The target was a molybdopterin dinucleotide-binding domain-containing protein from Candidatus Thorarchaeota, possibly a single domain of it.

Target sequence: MALGDFLFPHVELKLVIAHSFEADVESARNILSNEFLTSAARVRLNKVDLQRLGLKDGGHASIKSKAGHIVLAAYSDEKVTEGLAVIPYGPWALALVSIPVDDSPPQFHGVSLTVTRTEDEVTPLESLLESS

Starting minibinder sequence: WNLFELFFNANGDGDDDKRILMIMMKDYKKIYMSLKKLKRENAGDDDASKKIEKMIRRVMKILRRMMRALQ

Co-folded model of the target and the binder:
């Protein structure tokens, strides 16, 4: 299970940000809770893409964009089209999107992601808040 | 709904990114308020208070960047 195992496939996906009922409920209750983390720090994938990653439901995926790098728990979802990665609104999705400091609008749609399997832990909220 | 939400919802494609940003700001405002409460609850623990204050400053920086992007 080595980090340097180049035989594991990288999967290229496009970001979709969507409401999650569970994440919305937990953010209203206590957004600092582990329950919010478990509901919002998720990526839903087509089963084919999850299989390409060599993951079962709940396995950890390293997700990189031009703007950032996070680890999420990955789950199959029959409603998700192959090639897409669906992540709830929230701090984890925002970490993958560039917020320009100039007049340029942010781009939330069609963000290109490189996704691989990992043994690393799901990125805690504190880690998102510690970067300068 | 506030005035920003009405304008952005009425304007179509370009405003969808700003609508998403406004939704994200709601989450970060909740994080800010929760961290302030957590700091009060940890007022007697200097190490915890310092760590929480650092997170509060980061959240404020992120909120300011998002507010600028909406203007």
């Amino acid at each position: 299970m080595a980090l340097g195992d180049f035989l594991f496939p990288h999967v290229e996906l496009k970001l979709v940000i969507a409401h999650s009922f569970e994440a919305d409920v937990e953010s209203a209750r206590n957004i600092l809770s582990n329950e919010f983390l478990t509901s919002a720090a998720r990526v839903r994938l087509n089963k084919v893409d999850l299989q390409r990653l060599g993951l079962k439901d709940g396995g950890h995926a390293s997700i990189k964009s031009k703007a950032g790098h996070i680890v999420l728990a990955a789950y199959s979802d029959e409603k998700v089209t192959e090639g897409l990665a669906v992540i709830p609104y929230g701090p984890w999705a925002l970490a993958l999107v560039s917020i320009p400091v100039d007049d340029s609008p942010p781009q939330f749609h069609g963000v290109s992601l490189t996704v691989t399997r990992t043994e690393d832990e799901v990125t805690p909220l504190e880690s998102l808040l510690e970067s300068s | 709904w506030n005035l920003f939400e009405l304008f952005f919802n009425a304007n179509g494609d370009g405003d969808d990114d700003k609508r998403i940003l406004m939704i994200m700001m709601k989450d970060y405002k909740k994080i800010y308020m929760s961290l302030k409460k957590l700091k009060r609850e940890n007022a007697g623990d200097d190490d915890a208070s310092k760590k929480i204050e650092k997170m509060i400053r980061r959240v404020m920086k992120i909120l300011r960047r998002m507010m600028r992007a909406l203007q």

All structures and effects on binding were computational predictions, and none was measured.

The first design introduced R58F in helix 3 of the binder, where Arg58 had rested against target Leu129 and Ser132 and hydrogen-bonded to Ser131. It ranked better and became the parent sequence. Phe58 gave up the hydrogen bonding and lay along target Leu129, Glu130 and Ser131. Its ring may have covered the leucine more effectively, although contacts also shifted elsewhere, with binder Lys18 reaching target Pro105.

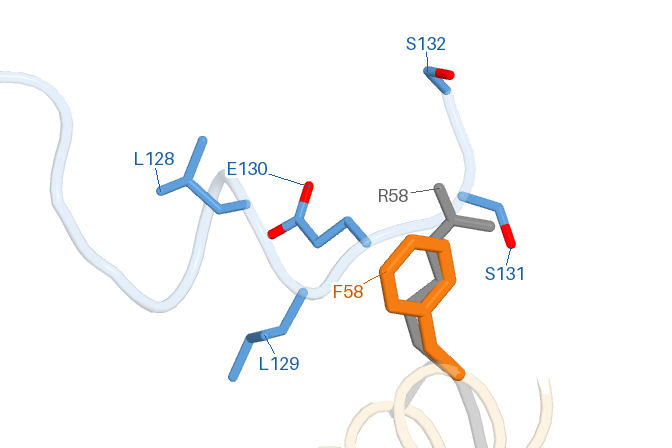
R58F beside target Leu129, Glu130 and Ser131, with the old side chain in gray, the new one in orange and target residues in blue. Throughout, dashed lines are the polar contacts of just the one model drawn; a bond that most other predictions lack is treated as absent in the text.

D17L and F58V were then combined. Binder Asp17, in helix 2, had touched target Phe108 and hydrogen-bonded to its backbone, while Phe58 had spanned target Leu129 to Ser131. The predicted effect was negative. Leu17 met target Pro105, Pro106 and Phe108 but could not supply the hydrogen bond, and the smaller Val58 reached only Leu129. Either loss could have been responsible.

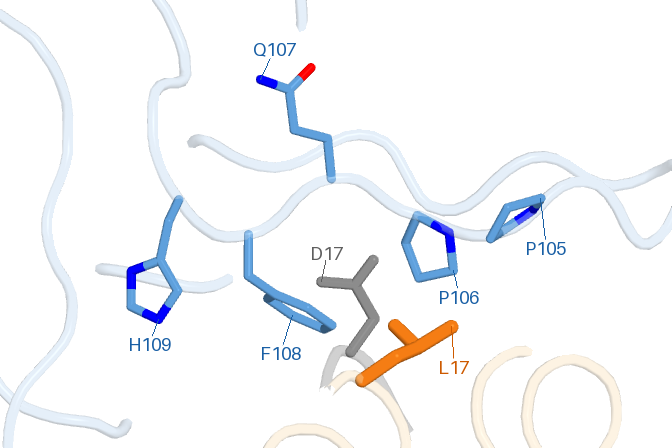
D17L near target Pro105, Pro106 and Phe108.

F58Y and V59I altered adjacent binder residues that both lay against target Leu129. The modelled interface deteriorated. Tyr58 retained target Leu129 and Ser131 but not Glu130, and Ile59 only grazed Leu129, suggesting that this patch did not readily accommodate the pair of larger side chains.

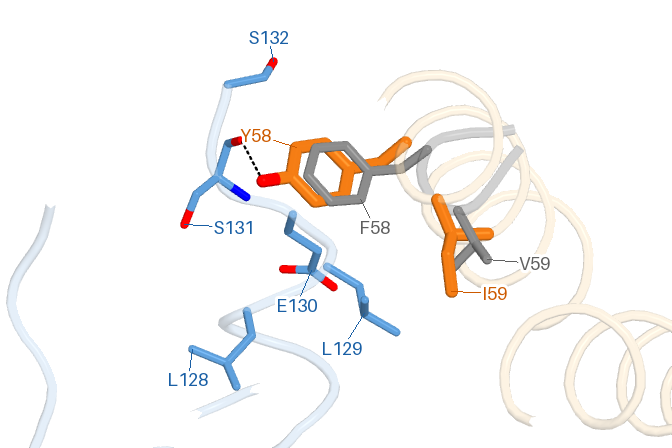
F58Y and V59I alongside target Leu128 to Ser132.

The next design carried Y28I and K30A in helix 2. Binder Tyr28 had contacted target Pro91 and Leu94, and Lys30 had touched target Ile31 and hydrogen-bonded to Ser27. This design ranked far worse, and no reliable binding pose emerged. Removing an aromatic ring and a long polar side chain together probably left the helix poorly anchored.

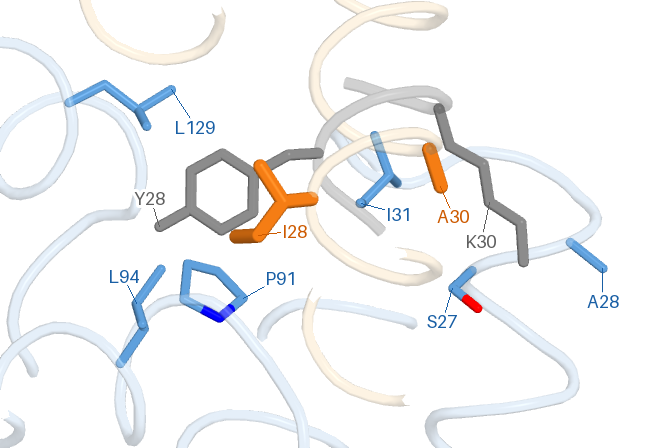
Y28I and K30A with target Ser27, Ile31, Pro91 and Leu94.

L35I was tested alone, at a binder position that sat against target Leu32. The design was expected to be a weaker binder. Ile35 made only marginal contact with target Leu32 and Leu129. Isoleucine branches closer to the backbone than leucine, so its bulk probably fell short of the target surface.

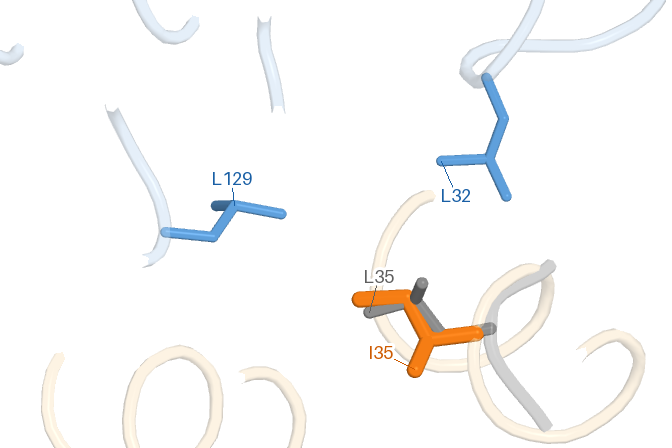
L35I near target Leu32 and Leu129.

W1M was paired with M24E. Binder Trp1, at the N-terminus, had only brushed target Lys79, whereas Met24, in helix 2, was nestled among target Ile17, Tyr89, Gly90, Leu94 and Phe108. The predicted effect was strongly negative. Met1 had no persistent contact, and Glu24 hydrogen-bonded to the backbone of target Gly90 but lost Ile17. Burying a carboxylate in this hydrophobic pocket was the likelier cause, though it was not tested separately.

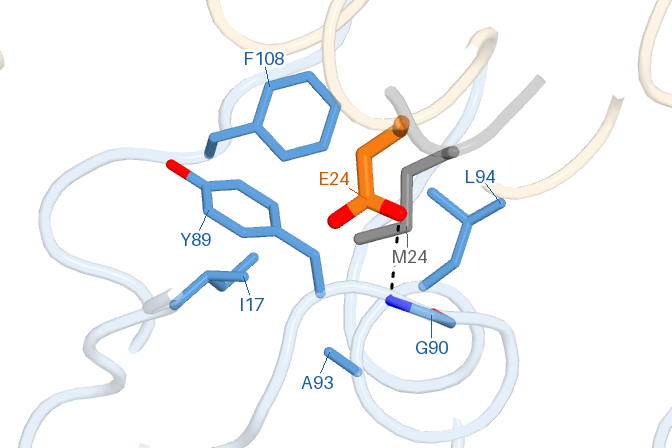
M24E among target Ile17, Tyr89, Gly90, Leu94 and Phe108.

In helix 1, L6F replaced a binder leucine that had touched target Val16. The ranking was essentially unchanged, and the mutation was not retained. Phe6 made no lasting contact with the target, so this position appeared peripheral.

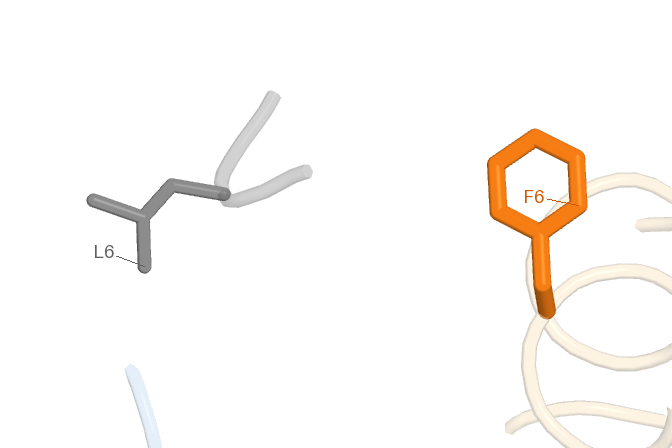
L6F, with the old binder laid onto the new pose and no target residue close enough to be drawn.

R65K shortened a basic side chain in helix 3 that had touched target Ile99 and hydrogen-bonded to the backbone of Ile99 and Pro100. The predicted effect was neutral, and the parent sequence was kept. Lys65 still leaned on target Ile99 without the hydrogen bonds, which therefore seemed to contribute little.

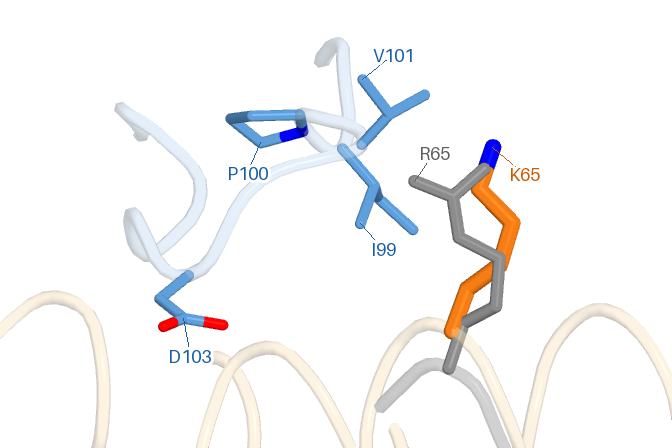
R65K next to target Ile99 and Pro100.

D17N and K30R were made together in helix 2, where binder Asp17 had engaged target Phe108 and Lys30 had engaged target Ser27 and Ile31. The modelled interface improved, and this design became the parent sequence. Asn17 preserved the hydrogen bond to the target Phe108 backbone and added contact with Gln107. Arg30 preserved the bond to target Ser27 and extended to Ala28. Binder Arg19 also gained a hydrogen bond to target Tyr89. Both mutations broadened contact while conserving polar interactions, a plausible source of the gain, but neither could be credited individually.

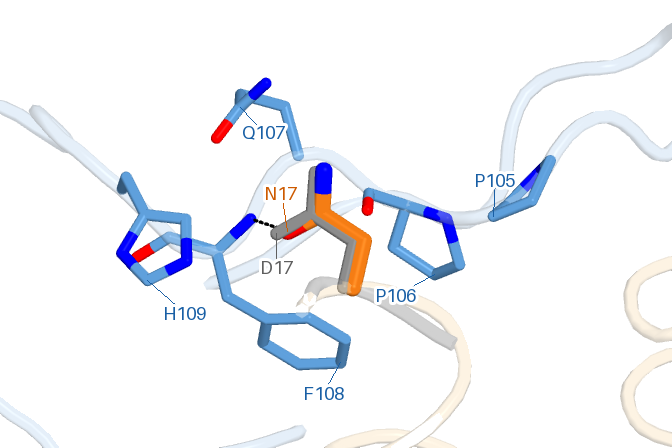
D17N beside target Gln107, Phe108 and His109.

K51Y and M55A followed in helix 3. Binder Lys51 had no regular partner on the target, while Met55 had lain across target Glu126 and Leu129. A much weaker binder was expected, and the complex could not be modelled with confidence. Truncating the methionine probably removed important cover from target Leu129, although the tyrosine may also have interfered.

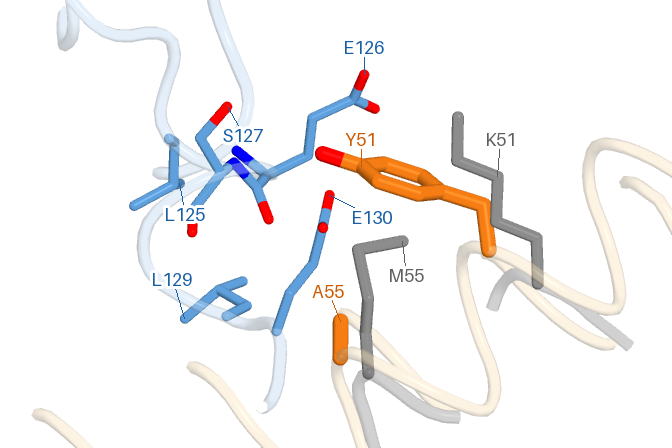
K51Y and M55A near target Glu126 and Leu129, with the variant laid onto the earlier design's pose.

D27V and I31L changed helix 2 residues that both contacted target Ile31, with binder Ile31 also reaching target Leu129. The design ranked level with the parent sequence and was not adopted. Binder Leu31 added target Leu125, but Val27 only skimmed the surface and binder Arg30 lost target Ile31. Gains and losses may have cancelled.

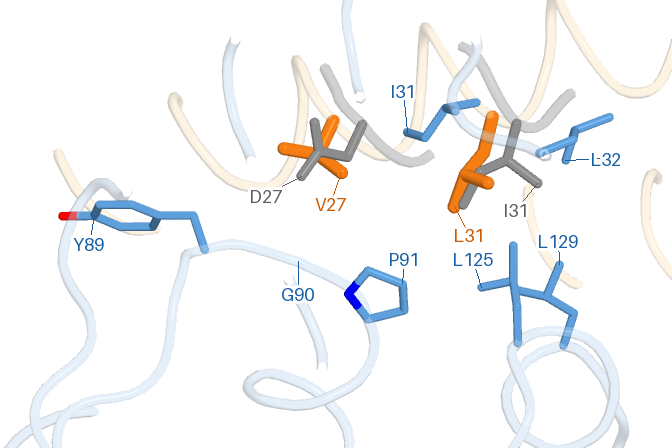
I31L and D27V with target Ile31, Tyr89, Leu125 and Leu129.

Another design combined I20S with K51R. Binder Ile20, in helix 2, had sat against target Tyr89 and Phe108, and Lys51 had been free of stable contacts. It ranked worse. The pose shifted, with Ser20 hydrogen-bonding to target Tyr89 and His109 and Arg51 forming a salt bridge with target Glu126. Binder Asp16 and Arg19 lost their hydrogen bonds, and binder Asp27 came close to the like-charged target Asp24. The new polar contacts apparently did not make up for a hydrophobic side chain between the aromatic rings.

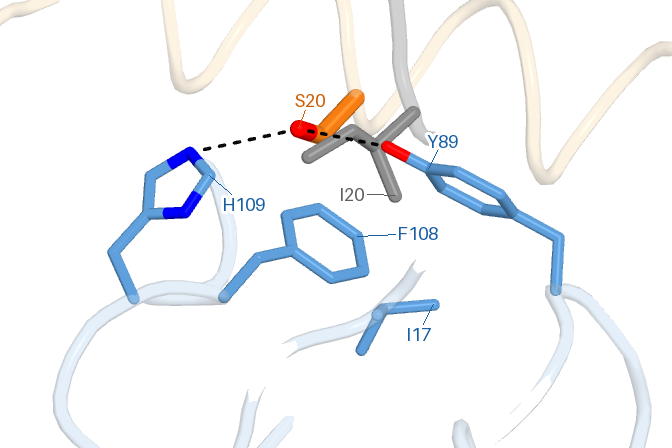
I20S near target Tyr89, Phe108 and His109.

S34A and F58K replaced binder Ser34, which touched target Leu32, and Phe58, which covered target Leu129 to Ser131. The modelled interface was about as good as before, and the parent sequence stood. Ala34 still met target Leu32, while Lys58 touched only Leu129. A ring at position 58 was thus not indispensable in this combination, perhaps because the aliphatic stem of lysine served instead or because Ala34 offset a loss.

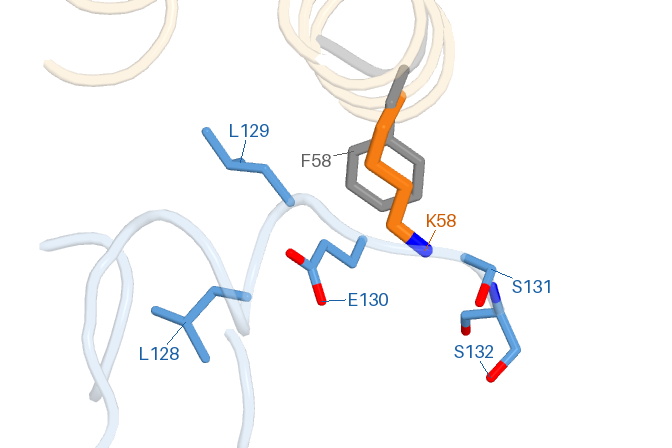
F58K alongside target Leu129, Glu130 and Ser131.

N17S and K18R were introduced where binder Asn17 had engaged target Gln107 and Phe108, and Lys18 had rested on target Pro105. The predicted effect was markedly negative. Ser17 hydrogen-bonded to the backbone of target Pro106 instead of Phe108, and Arg18 found no consistent partner. Together the mutations seemed to loosen the hold on this target loop.

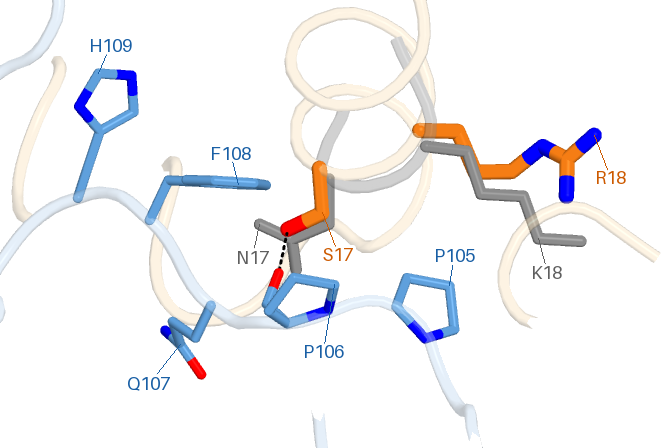
N17S and K18R beside the target loop from Pro105 to His109.

K51R was also examined alone, again replacing a lysine without stable target contacts. No appreciable effect was predicted, and it was not carried forward. Arg51 did not engage the target this time. This pointed to I20S as the probable liability in the earlier pair.

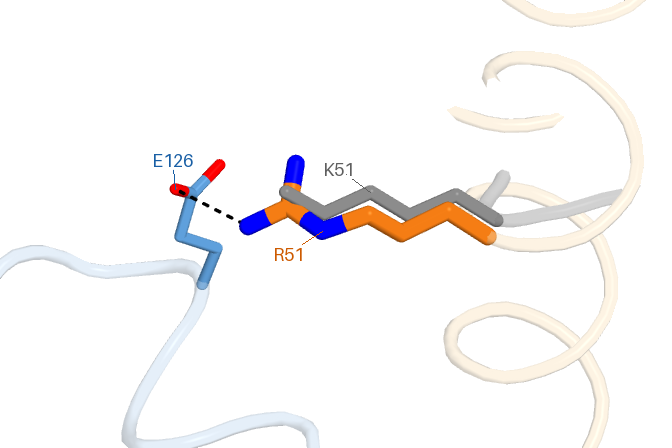
K51R with target Glu126.

F58H and A69W were both placed in helix 3, where binder Phe58 had covered target Leu129 to Ser131 and Ala69 had lightly touched target Asp103, Ser104 and Pro105. The modelled interface deteriorated sharply. His58 hydrogen-bonded to the backbone of target Leu128 but lost Glu130. Trp69 pressed against target Ile99 and Ser104 to Pro106, while binder Asn17 and Lys18 lost target Gln107 and Pro105, respectively. The indole may have crowded the loop, though the more polar His58 could also have contributed.

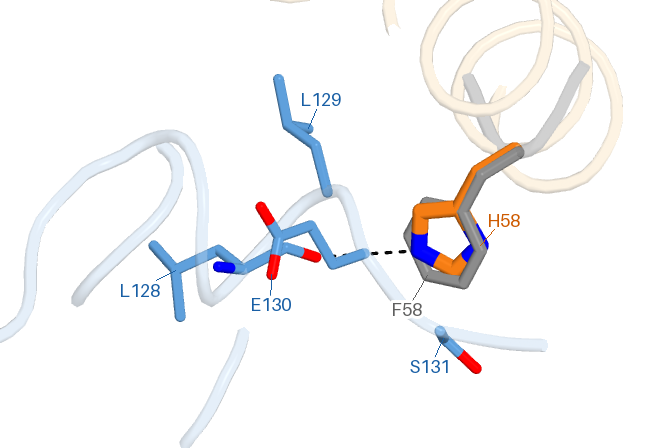
F58H beside target Leu128 to Ser131.

R30F was combined with A69L. Binder Arg30 had hydrogen-bonded to target Ser27 and touched Ala28 and Ile31, and Ala69 had bordered target Asp103 to Pro105. The design ranked far below the parent sequence. Phe30 lost both the hydrogen bond and target Ile31, while Leu69 met target Asp103 and Pro106. Binder Asn17 and Lys18 again lost loop contacts, now including the bond to the target Phe108 backbone. This recurrence suggested that bulk at position 69 was disruptive, although it was never tested alone.

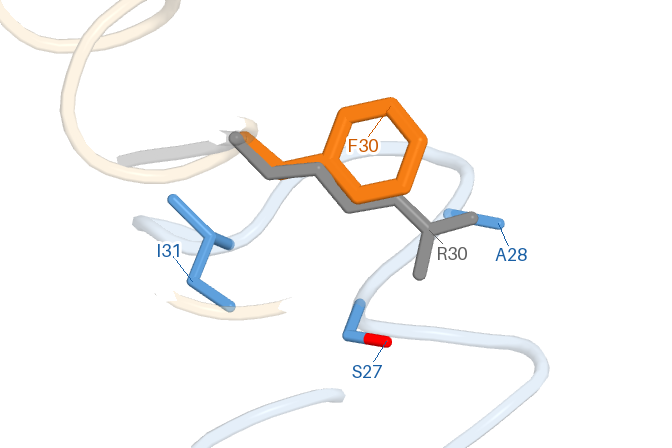
R30F with target Ser27, Ala28 and Ile31.

The best design overall carried D17N, K30R and R58F. It ranked better than the starting sequence, and its interface was predicted with confidence.

Final sequence: WNLFELFFNANGDGDDNKRILMIMMKDYKRIYMSLKKLKRENAGDDDASKKIEKMIRFVMKILRRMMRALQ

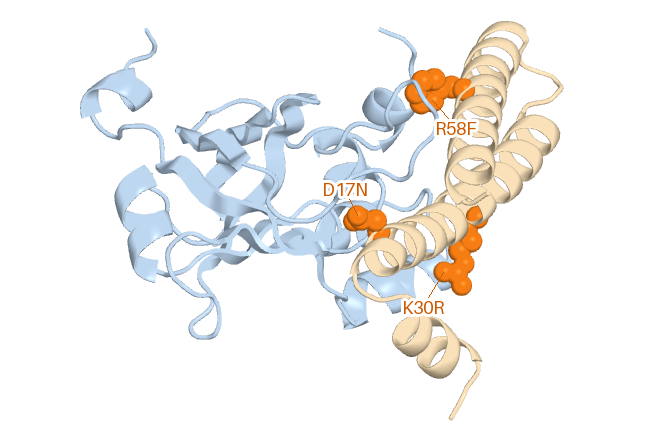
The final complex, with the target in pale blue, the binder in pale orange and side chains that differ from the start as orange spheres.

Overall, the predictions favored a hydrophobic interface carried by binder helices 2 and 3. In helix 2, Ile20 and Met24 supplied nonpolar bulk around target Tyr89 and Phe108, Tyr28 laid an aromatic ring on target Pro91 and Leu94, and leucine suited target Leu32 better than isoleucine at position 35. In helix 3, Met55, Phe58 and Val59 covered target Leu129, with lysine tolerated at 58 alongside S34A. At the margins, the favored design had hydrogen-bonding side chains, with Asn17 facing the target Phe108 backbone and Arg30 facing target Ser27. Binder positions 6, 51 and 65 tolerated conservative changes.

The predictions disfavored designs with polar or charged residues at binder positions 20 or 24, smaller side chains at 28 or 55, loss of the hydrogen bonds at 17 or 30, or anything bulky in place of Ala69. Because these changes were made in pairs, their individual costs remained inferences.